Nanobody variants against a bacterial ArsR family regulator

The target is a bacterial DNA-binding transcriptional regulator of the ArsR family. Its site is a largely helical surface that mixes hydrophobic side chains with charged and polar ones.

Target sequence: MTDPLSAAAEPNRRRLLQLLASGPQSVTELAGQFPVTRSAISQHLLVLAEAGLVAAEKSGRQRFYRVVPDGLRRLQAEIDRFWTAELDLLVADADELHRAGAHPPPGDPDSHDPDSHDPHSQE

Starting nanobody (VHH): QLQLVESGGGLVQAGGSMRLSCAASGTIPLNYMGWHRQAPGKQRELVAKILLGITDYDDSVKGRFTISRDNTKNTVYLQMNSLKVEDTAVYYCAALVLGDDERIYWGQGTQVTVSS

Predicted complex (target, then binder):
């Protein structure tokens, strides 16, 4: 099974997910929003469905796709590891700042970062 | 390459409301965006995040804060209602861009001060 992050890495599939986040749409409606064939959009939707990010259902003569909440949660979990790594860096900087009484090192990238309540205690 | 510009912070009395905005410049093909805050002497903590309409909130703000986004403007909002003194912090916007180098981009922060 394609993992959610890999499936969402392709630009058309990212755009499809954004469109479907606003509600279910038919393949015809989705394909009309891209400069590629309906068949190409159908293939992208199958990749997203294989990754568990979208699901198809029929309504009359049309096939509609919708996002799958559990799939989006799995995508969110994959992304959260990057947030964790970045937050660990911020915690380390805050610990240094607290212990040292407050001075980000000059010329380090972190002086431009969110630790910038800013630079240096201005309000 | 991505820049985040926060606005909307300031001073407000307890019980009041405030709306923060964060506009992203540049191309964001899929954006996982959120707000974090850092109170004096504390670690930065998640407040709220949004991915494709899925929202998550810290328990301390559930029911009082609402995150939303306008995809047409690459903008995320944090509506803060029923503000408490303990909500006082610098609030930071964050965005993660998938398919790029997968790093988090942070704004400069905006001060929110809730007075009793």
């Amino acid at each position: 099974m394609t993992d959610p992050l890999s499936a969402a890495a392709e630009p058309n599939r990212r755009r499809l997910l954004q469109l479907l986040a606003s509600g279910p749409q038919s393949v015809t409606e989705l394909a009309g929003q891209f400069p590629v064939t309906r068949s190409a959009i159908s293939q992208h939707l199958l990749v997203l469905a294989e990754a568990g990010l979208v699901a198809a259902e029929k309504s009359g003569r049309q096939r509609f796709y919708r996002v799958v909440p559990d799939g989006l949660r799995r995508l969110q979990a994959e992304i959260d590891r990057f947030w964790t790594a970045e937050l660990d860096l911020l915690v380390a900087d805050a610990d240094e700042l607290h212990r040292a009484g407050a001075h980000p090192p000059p010329g380090d990238p972190d002086s431009h970062d969110p630790d910038s309540h800013d630079p240096h205690s201005q309000e | 390459q991505l820049q985040l510009v926060e606005s909307g912070g300031g001073l407000v009395q307890a019980g009041g409301s405030m709306r923060l905005s964060c506009a992203a410049s540049g191309t964001i093909p899929l954006n996982y965006m959120g707000w974090h805050r850092q109170a004096p002497g504390k670690q930065r903590e998640l407040v709220a995040k949004i991915l494709l309409g899925i929202t998550d909130y810290d328990d301390s703000v559930k029911g009082r804060f609402t995150i939303s986004r306008d995809n047409t403007k690459n903008t995320v909002y944090l509506q803060m209602n029923s503000l408490k003194v303990e909500d006082t912090a610098v609030y930071y916007c964050a965005a993660l861009v998938l398919g790029d180098d997968e790093r988090i981009y942070w704004g400069q922060g905006t001060q929110v001060t809730v007075s009793s």

All structures and binding effects described here are computed, not measured. Residues are numbered sequentially along each chain, not by an antibody scheme. Mutations are always in the binder, and each variant is built on and compared with the incumbent, the best design so far.

Problem: What does Tyr32Phe in CDR1 do to the starting design?

Solution: It is predicted to be neutral, so the start remains the incumbent. Tyr32 lies against target Ile79 and Trp83 and hydrogen-bonds to Asp80. Phe32, lacking the hydroxyl, keeps only Ile79 in a shifted pose, which suggests that the hydrogen bond adds little.

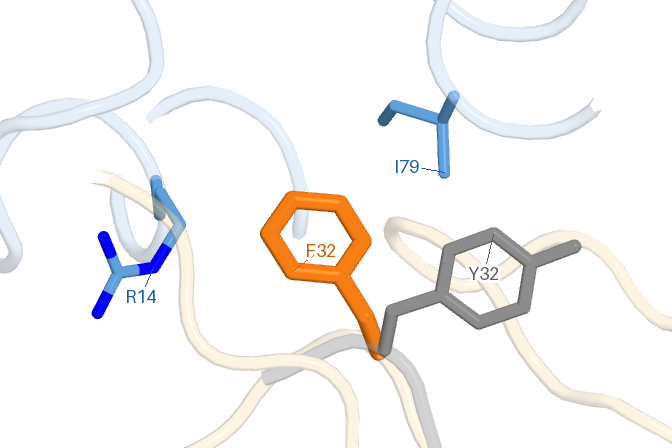
Tyr32Phe near target Arg14 and Ile79, with the old binder laid onto the new pose (old side chain gray, new orange, target residues blue). In every panel, a dashed line is a polar contact in that particular model; the text counts only contacts that most of the models share.

Problem: How do Pro29Phe and Tyr32Ala in CDR1 fare with Glu102Thr in CDR3?

Solution: The modelled interaction is about unchanged, and the incumbent stays. Ala32 loses the bond to target Asp80 but still meets Ile79 and Trp83. Residue 29 only grazes the target in either form, and Thr102 preserves the contact with target Phe82.

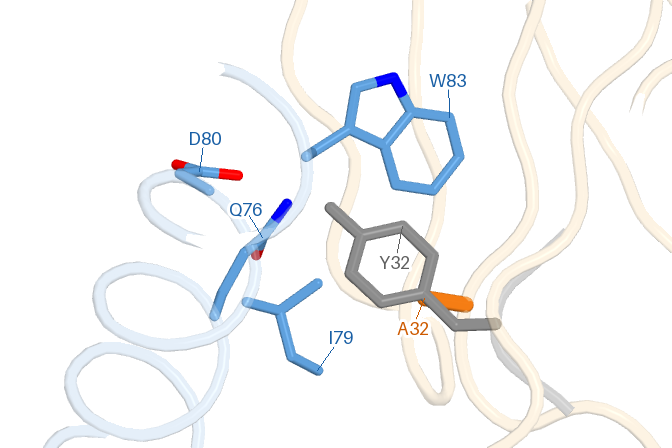
Tyr32Ala beside target Gln76, Ile79, Asp80 and Trp83.

Problem: What follows from Ile54Tyr in CDR2 plus Leu98Thr in CDR3?

Solution: The pair comes out behind in the prediction and is dropped. Ile54 rests on target Leu72, and Leu98 on target Leu5. A bulky ring or a small polar group may suit these hydrophobic partners poorly, but the variant has no reliable pose to inspect.

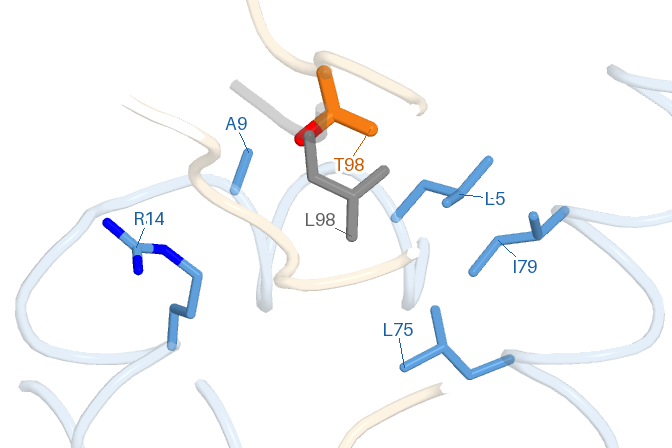
Leu98Thr with target Leu5, Ala9, Arg14, Leu75 and Ile79.

Problem: How does Met33Val in CDR1 with Glu102Tyr compare?

Solution: This variant is predicted to bind more tightly and becomes the incumbent. Glu102 touches target Phe82, whereas Tyr102 also reaches target Leu5, plausibly a good setting for an aromatic ring. Residue 33 has no steady target contact, though it could act indirectly. The pose moves too, taking binder Leu98 from target Leu5 to Arg14, so neither mutation earns sole credit.

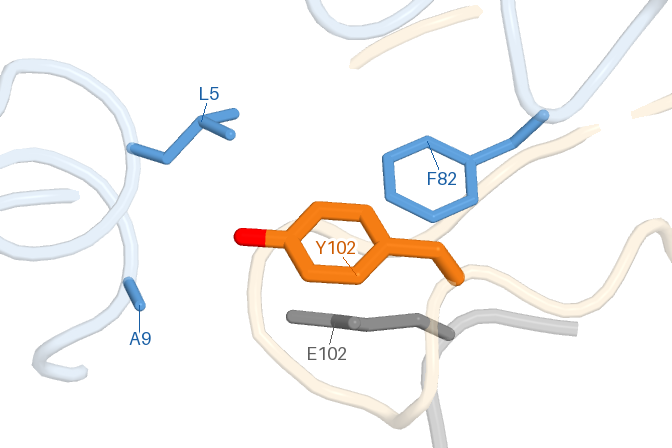
Glu102Tyr near target Leu5, Ala9 and Phe82.

Problem: What is the effect of Thr55Asp in CDR2 with Leu98Tyr?

Solution: The modelled interaction gets much weaker, and neither is kept. Thr55 only brushes target Arg73, but Leu98 sits against target Arg14 and Ile79, with a backbone hydrogen bond to Arg14. Tyrosine might crowd that spot, although the variant cannot be placed with confidence.

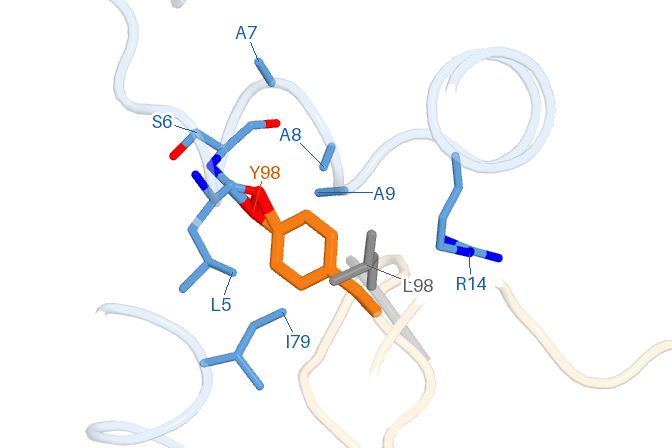
Leu98Tyr with target Leu5 through Ala9, Arg14 and Ile79.

Problem: What happens with Ile54Leu alone?

Solution: It is predicted to strengthen binding and is carried forward. Both isomers contact target Leu72 and Arg73, so the contacts alone do not explain the gain. Leucine branches farther from the backbone and may fit better in the shifted pose.

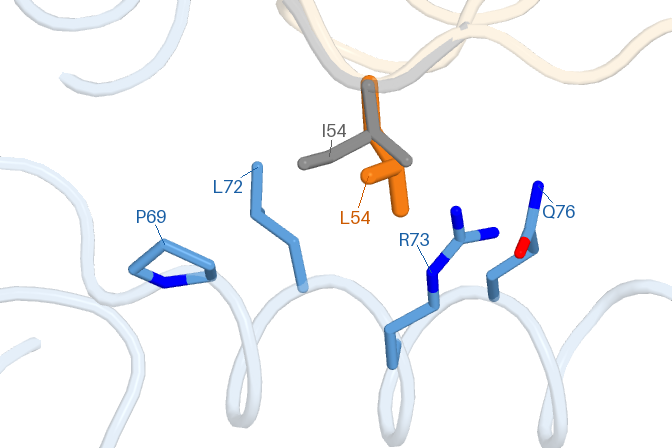
Ile54Leu among target Pro69, Leu72, Arg73 and Gln76.

Problem: How does Leu54Tyr fare with Ala94Leu in CDR3?

Solution: The variant falls far behind in the prediction and is set aside. Leu54 lies on target Leu72 and Arg73, and Ala94 against target Trp83. Both replacements add bulk where room may be limited, but no dependable pose shows whether either clashes.

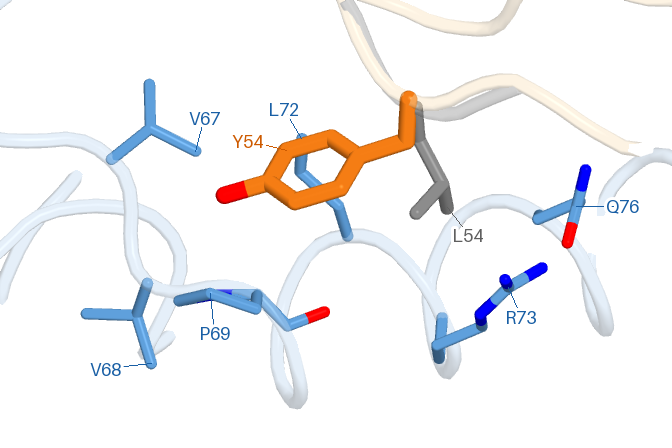
Leu54Tyr, laid onto the earlier design's pose, near target Pro69, Leu72, Arg73 and Gln76.

Problem: What do Tyr32Val and Tyr102Thr do together?

Solution: They are predicted to weaken binding, so the incumbent stands. Val32 still touches target Ile79 and Trp83 but loses tyrosine's hydrogen bonds to Asp80 and Trp83. Thr102 keeps target Phe82 and gives up Leu5. As the pose shifts, contacts with target Arg14, Gln18 and Ser22 also go, so the cost may be spread out.

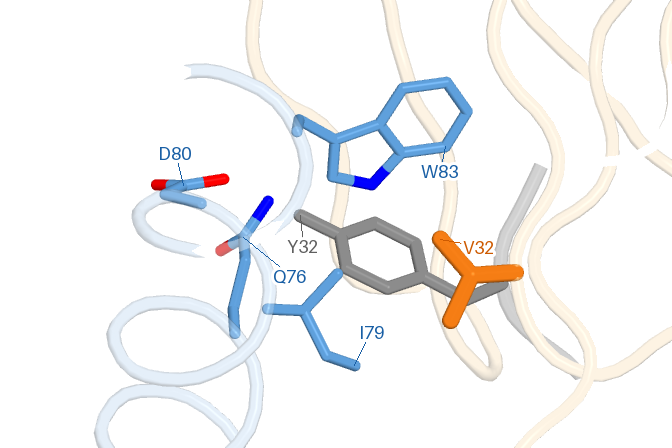
Tyr32Val beside target Gln76, Ile79, Asp80 and Trp83.

Problem: Where does Leu51Arg in CDR2, with Leu98Ile and Tyr102Phe, leave the design?

Solution: It is predicted to bind much more weakly, and all three mutations are dropped. Leu51 nestles against target Leu75, Gln76 and Ile79, where burying a charge would probably be costly. With the pose uncertain, the changes at 98 and 102 could also contribute.

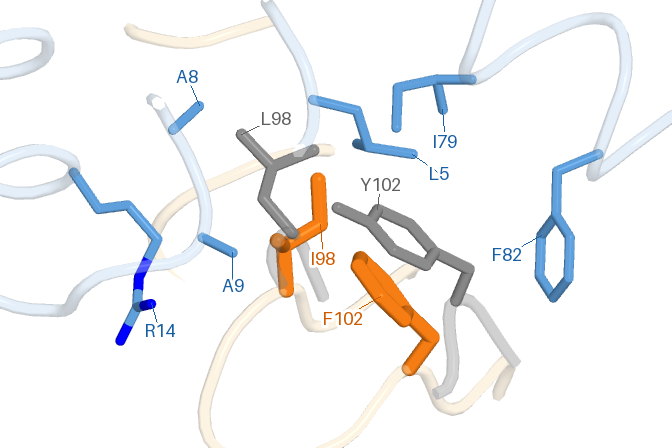
Leu98Ile and Tyr102Phe with target Leu5, Arg14, Ile79 and Phe82.

Problem: What comes of Asn31Phe in CDR1, Gly53Asp in CDR2 and Tyr102Thr?

Solution: The combination comes out ahead in the prediction and is the new incumbent. Residue 31 trades a hydrogen bond to target Gln18 for packing against Arg14. Asp53 hardly meets the target, and Thr102 loses target Leu5. In the shifted pose, binder Leu30 gains a backbone hydrogen bond to target Gln18, and Tyr32 bonds to target Gln76. The gain may reflect this whole rearrangement.

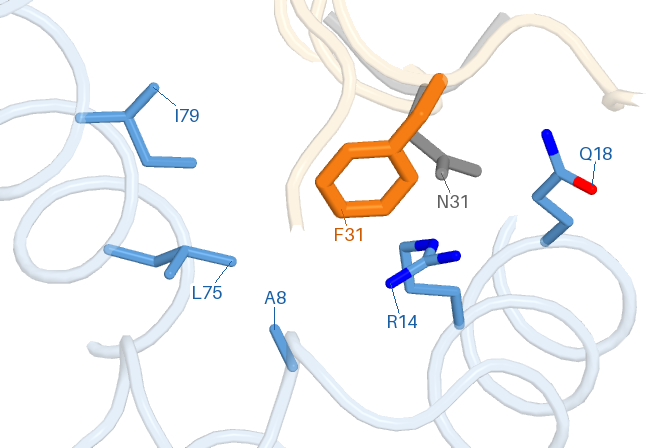
Asn31Phe near target Ala8, Arg14, Gln18, Leu75 and Ile79.

Problem: How does the reversion Phe31Asn fare alongside Tyr32Ala?

Solution: The modelled interaction gets stronger, and both are kept. Asn31 now hydrogen-bonds to the backbone of target Arg14. Ala32 gives up the bonds to target Gln76 and Asp80 and only skims Trp83. Meanwhile, binder Pro29 settles on target Arg14 and Gln18, and binder Lys49 on target Gln76. Removing two rings may let their neighbours seat better, though Tyr32Ala also appears in an earlier neutral variant.

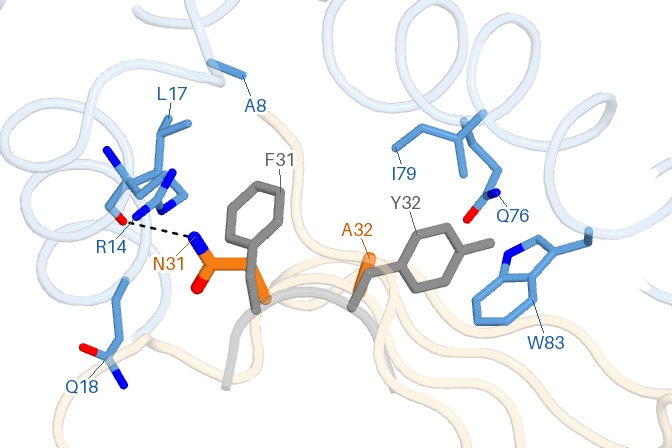
Tyr32Ala and Phe31Asn with target Arg14, Gln18, Gln76, Ile79 and Trp83.

Problem: What results from Lys49Ser in CDR2 with Leu98Phe?

Solution: The pair is predicted to be strongly deleterious and is discarded. Lys49 forms a salt bridge with target Asp80 and leans on Gln76, while the short, uncharged serine does neither. Phe98 retains leucine's contacts with target Leu5, Ala8, Ala9, Arg14 and Ile79. The lost salt bridge is therefore the likelier cause, although it is not tested alone.

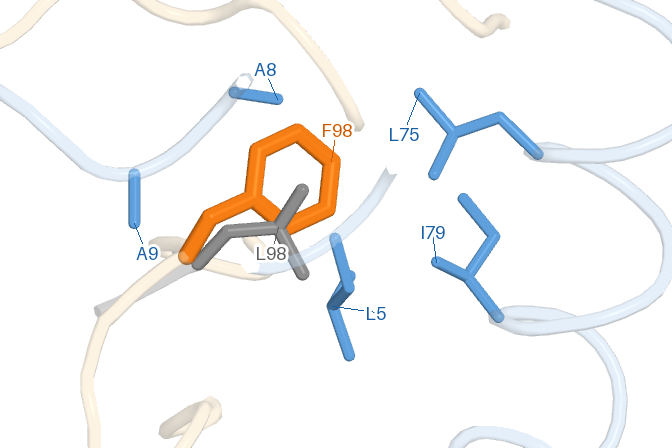
Leu98Phe among target Leu5, Ala8, Ala9, Leu75 and Ile79.

Problem: How does Ala32Leu combined with Leu52Trp in CDR2 compare?

Solution: It comes out far behind in the prediction, leaving the incumbent in place. Leu32 reaches target Ile79. Leu52 contacts target Leu17, Ala21 and Leu72, whereas Trp52 spreads over target Ala8, Leu17, Gln18, Leu75 and Ile79. The pose moves, however, and binder Asn31 loses its bond to target Arg14 while binder Leu51 leaves target Leu72. The added bulk seems to displace a better arrangement.

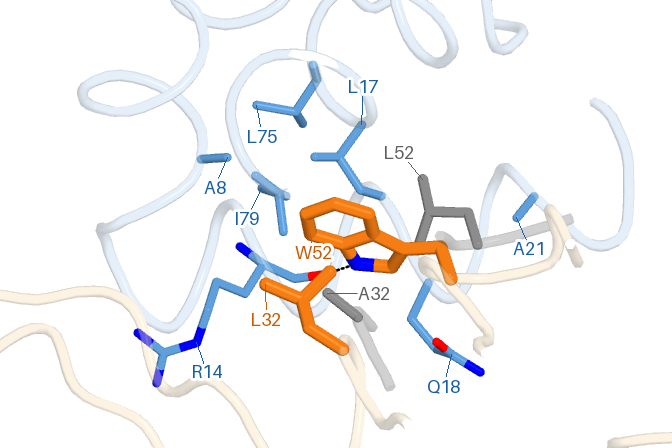
Leu52Trp and Ala32Leu near target Leu17, Gln18, Ala21, Leu75 and Ile79.

Problem: What does Val97Ile in CDR3 do?

Solution: Predicted binding stays about level, and Val97 is retained. Either side chain only grazes target Arg14, so the extra carbon apparently has little to engage.

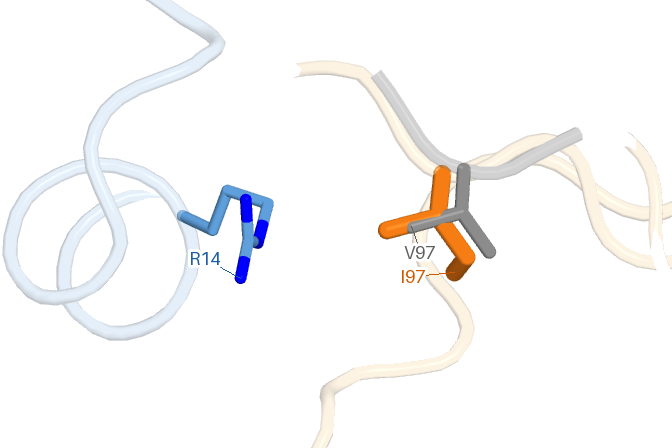
Val97Ile beside target Arg14.

Problem: What happens when Asn31Phe is paired with Val97Leu?

Solution: The variant is predicted to bind more weakly and is not kept. Phe31 touches target Ala8, Arg14, Leu17 and Leu75 but forfeits the hydrogen bond to the Arg14 backbone, and binder Pro29 loses its packing. Leu97 stays peripheral. Since Phe31 also belongs to an earlier favored variant, its value may depend on its neighbours, or Leu97 may carry a hidden cost.

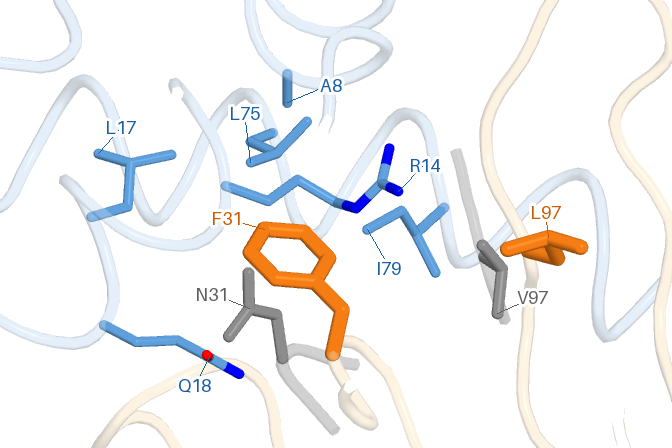
Asn31Phe and Val97Leu with target Ala8, Arg14, Leu17, Gln18 and Leu75.

Problem: What is the effect of Leu54Asn alone?

Solution: It is predicted to weaken binding greatly, so Leu54 stays. Leucine covers target Leu72, Arg73 and Gln76, while the asparagine variant yields no trustworthy pose. The two side chains are similar in size, which points to a need for hydrophobic character here.

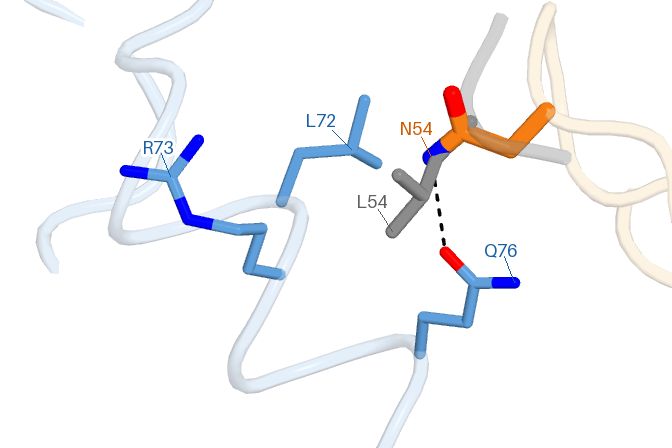
Leu54Asn near target Leu72, Arg73 and Gln76.

The best design overall is the variant produced by Phe31Asn with Tyr32Ala. Relative to the start it carries Tyr32Ala, Met33Val, Gly53Asp, Ile54Leu and Glu102Thr, and it comes out far ahead in the prediction, with a confidently modelled interface.

Final sequence: QLQLVESGGGLVQAGGSMRLSCAASGTIPLNAVGWHRQAPGKQRELVAKILLDLTDYDDSVKGRFTISRDNTKNTVYLQMNSLKVEDTAVYYCAALVLGDDTRIYWGQGTQVTVSS

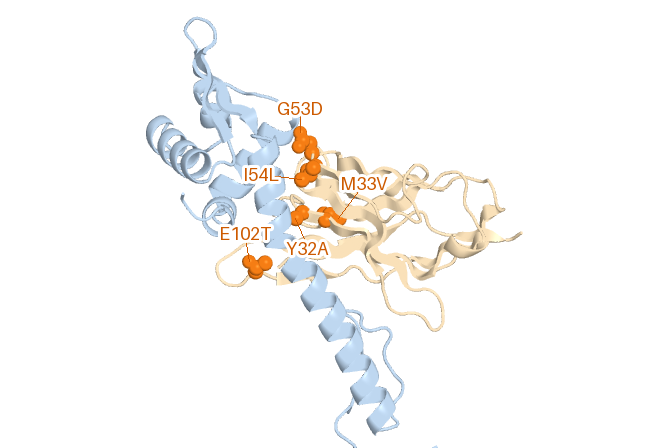
The final complex, with the target pale blue, the binder pale orange and side chains that differ from the start as orange spheres.

Against this target, the predictions favor medium-sized aliphatic side chains on the helices. Binder Leu51, Leu52 and Leu54 gather around target Leu72, and binder Leu98 meets target Leu5, Ala8, Ala9 and Ile79. The evidence is cleanest at 54, where leucine beats both isoleucine and asparagine. Every variant that replaces Leu98 falls behind, though always with other mutations present. Binder Ala94, Leu96, Ile104 and Trp106 cover the target stretch from Ile79 to Leu90.

The favored polar contacts are binder Lys49 with target Asp80 and binder Asn31 with the target Arg14 backbone. Small residues suffice at binder positions 32 and 102 in the final setting, and 97 accepts valine or isoleucine. The predictions disfavor variants that put charge at 51, a polar group at 54, or extra bulk at 52, 54, 94 or 98, as well as the one lacking Lys49.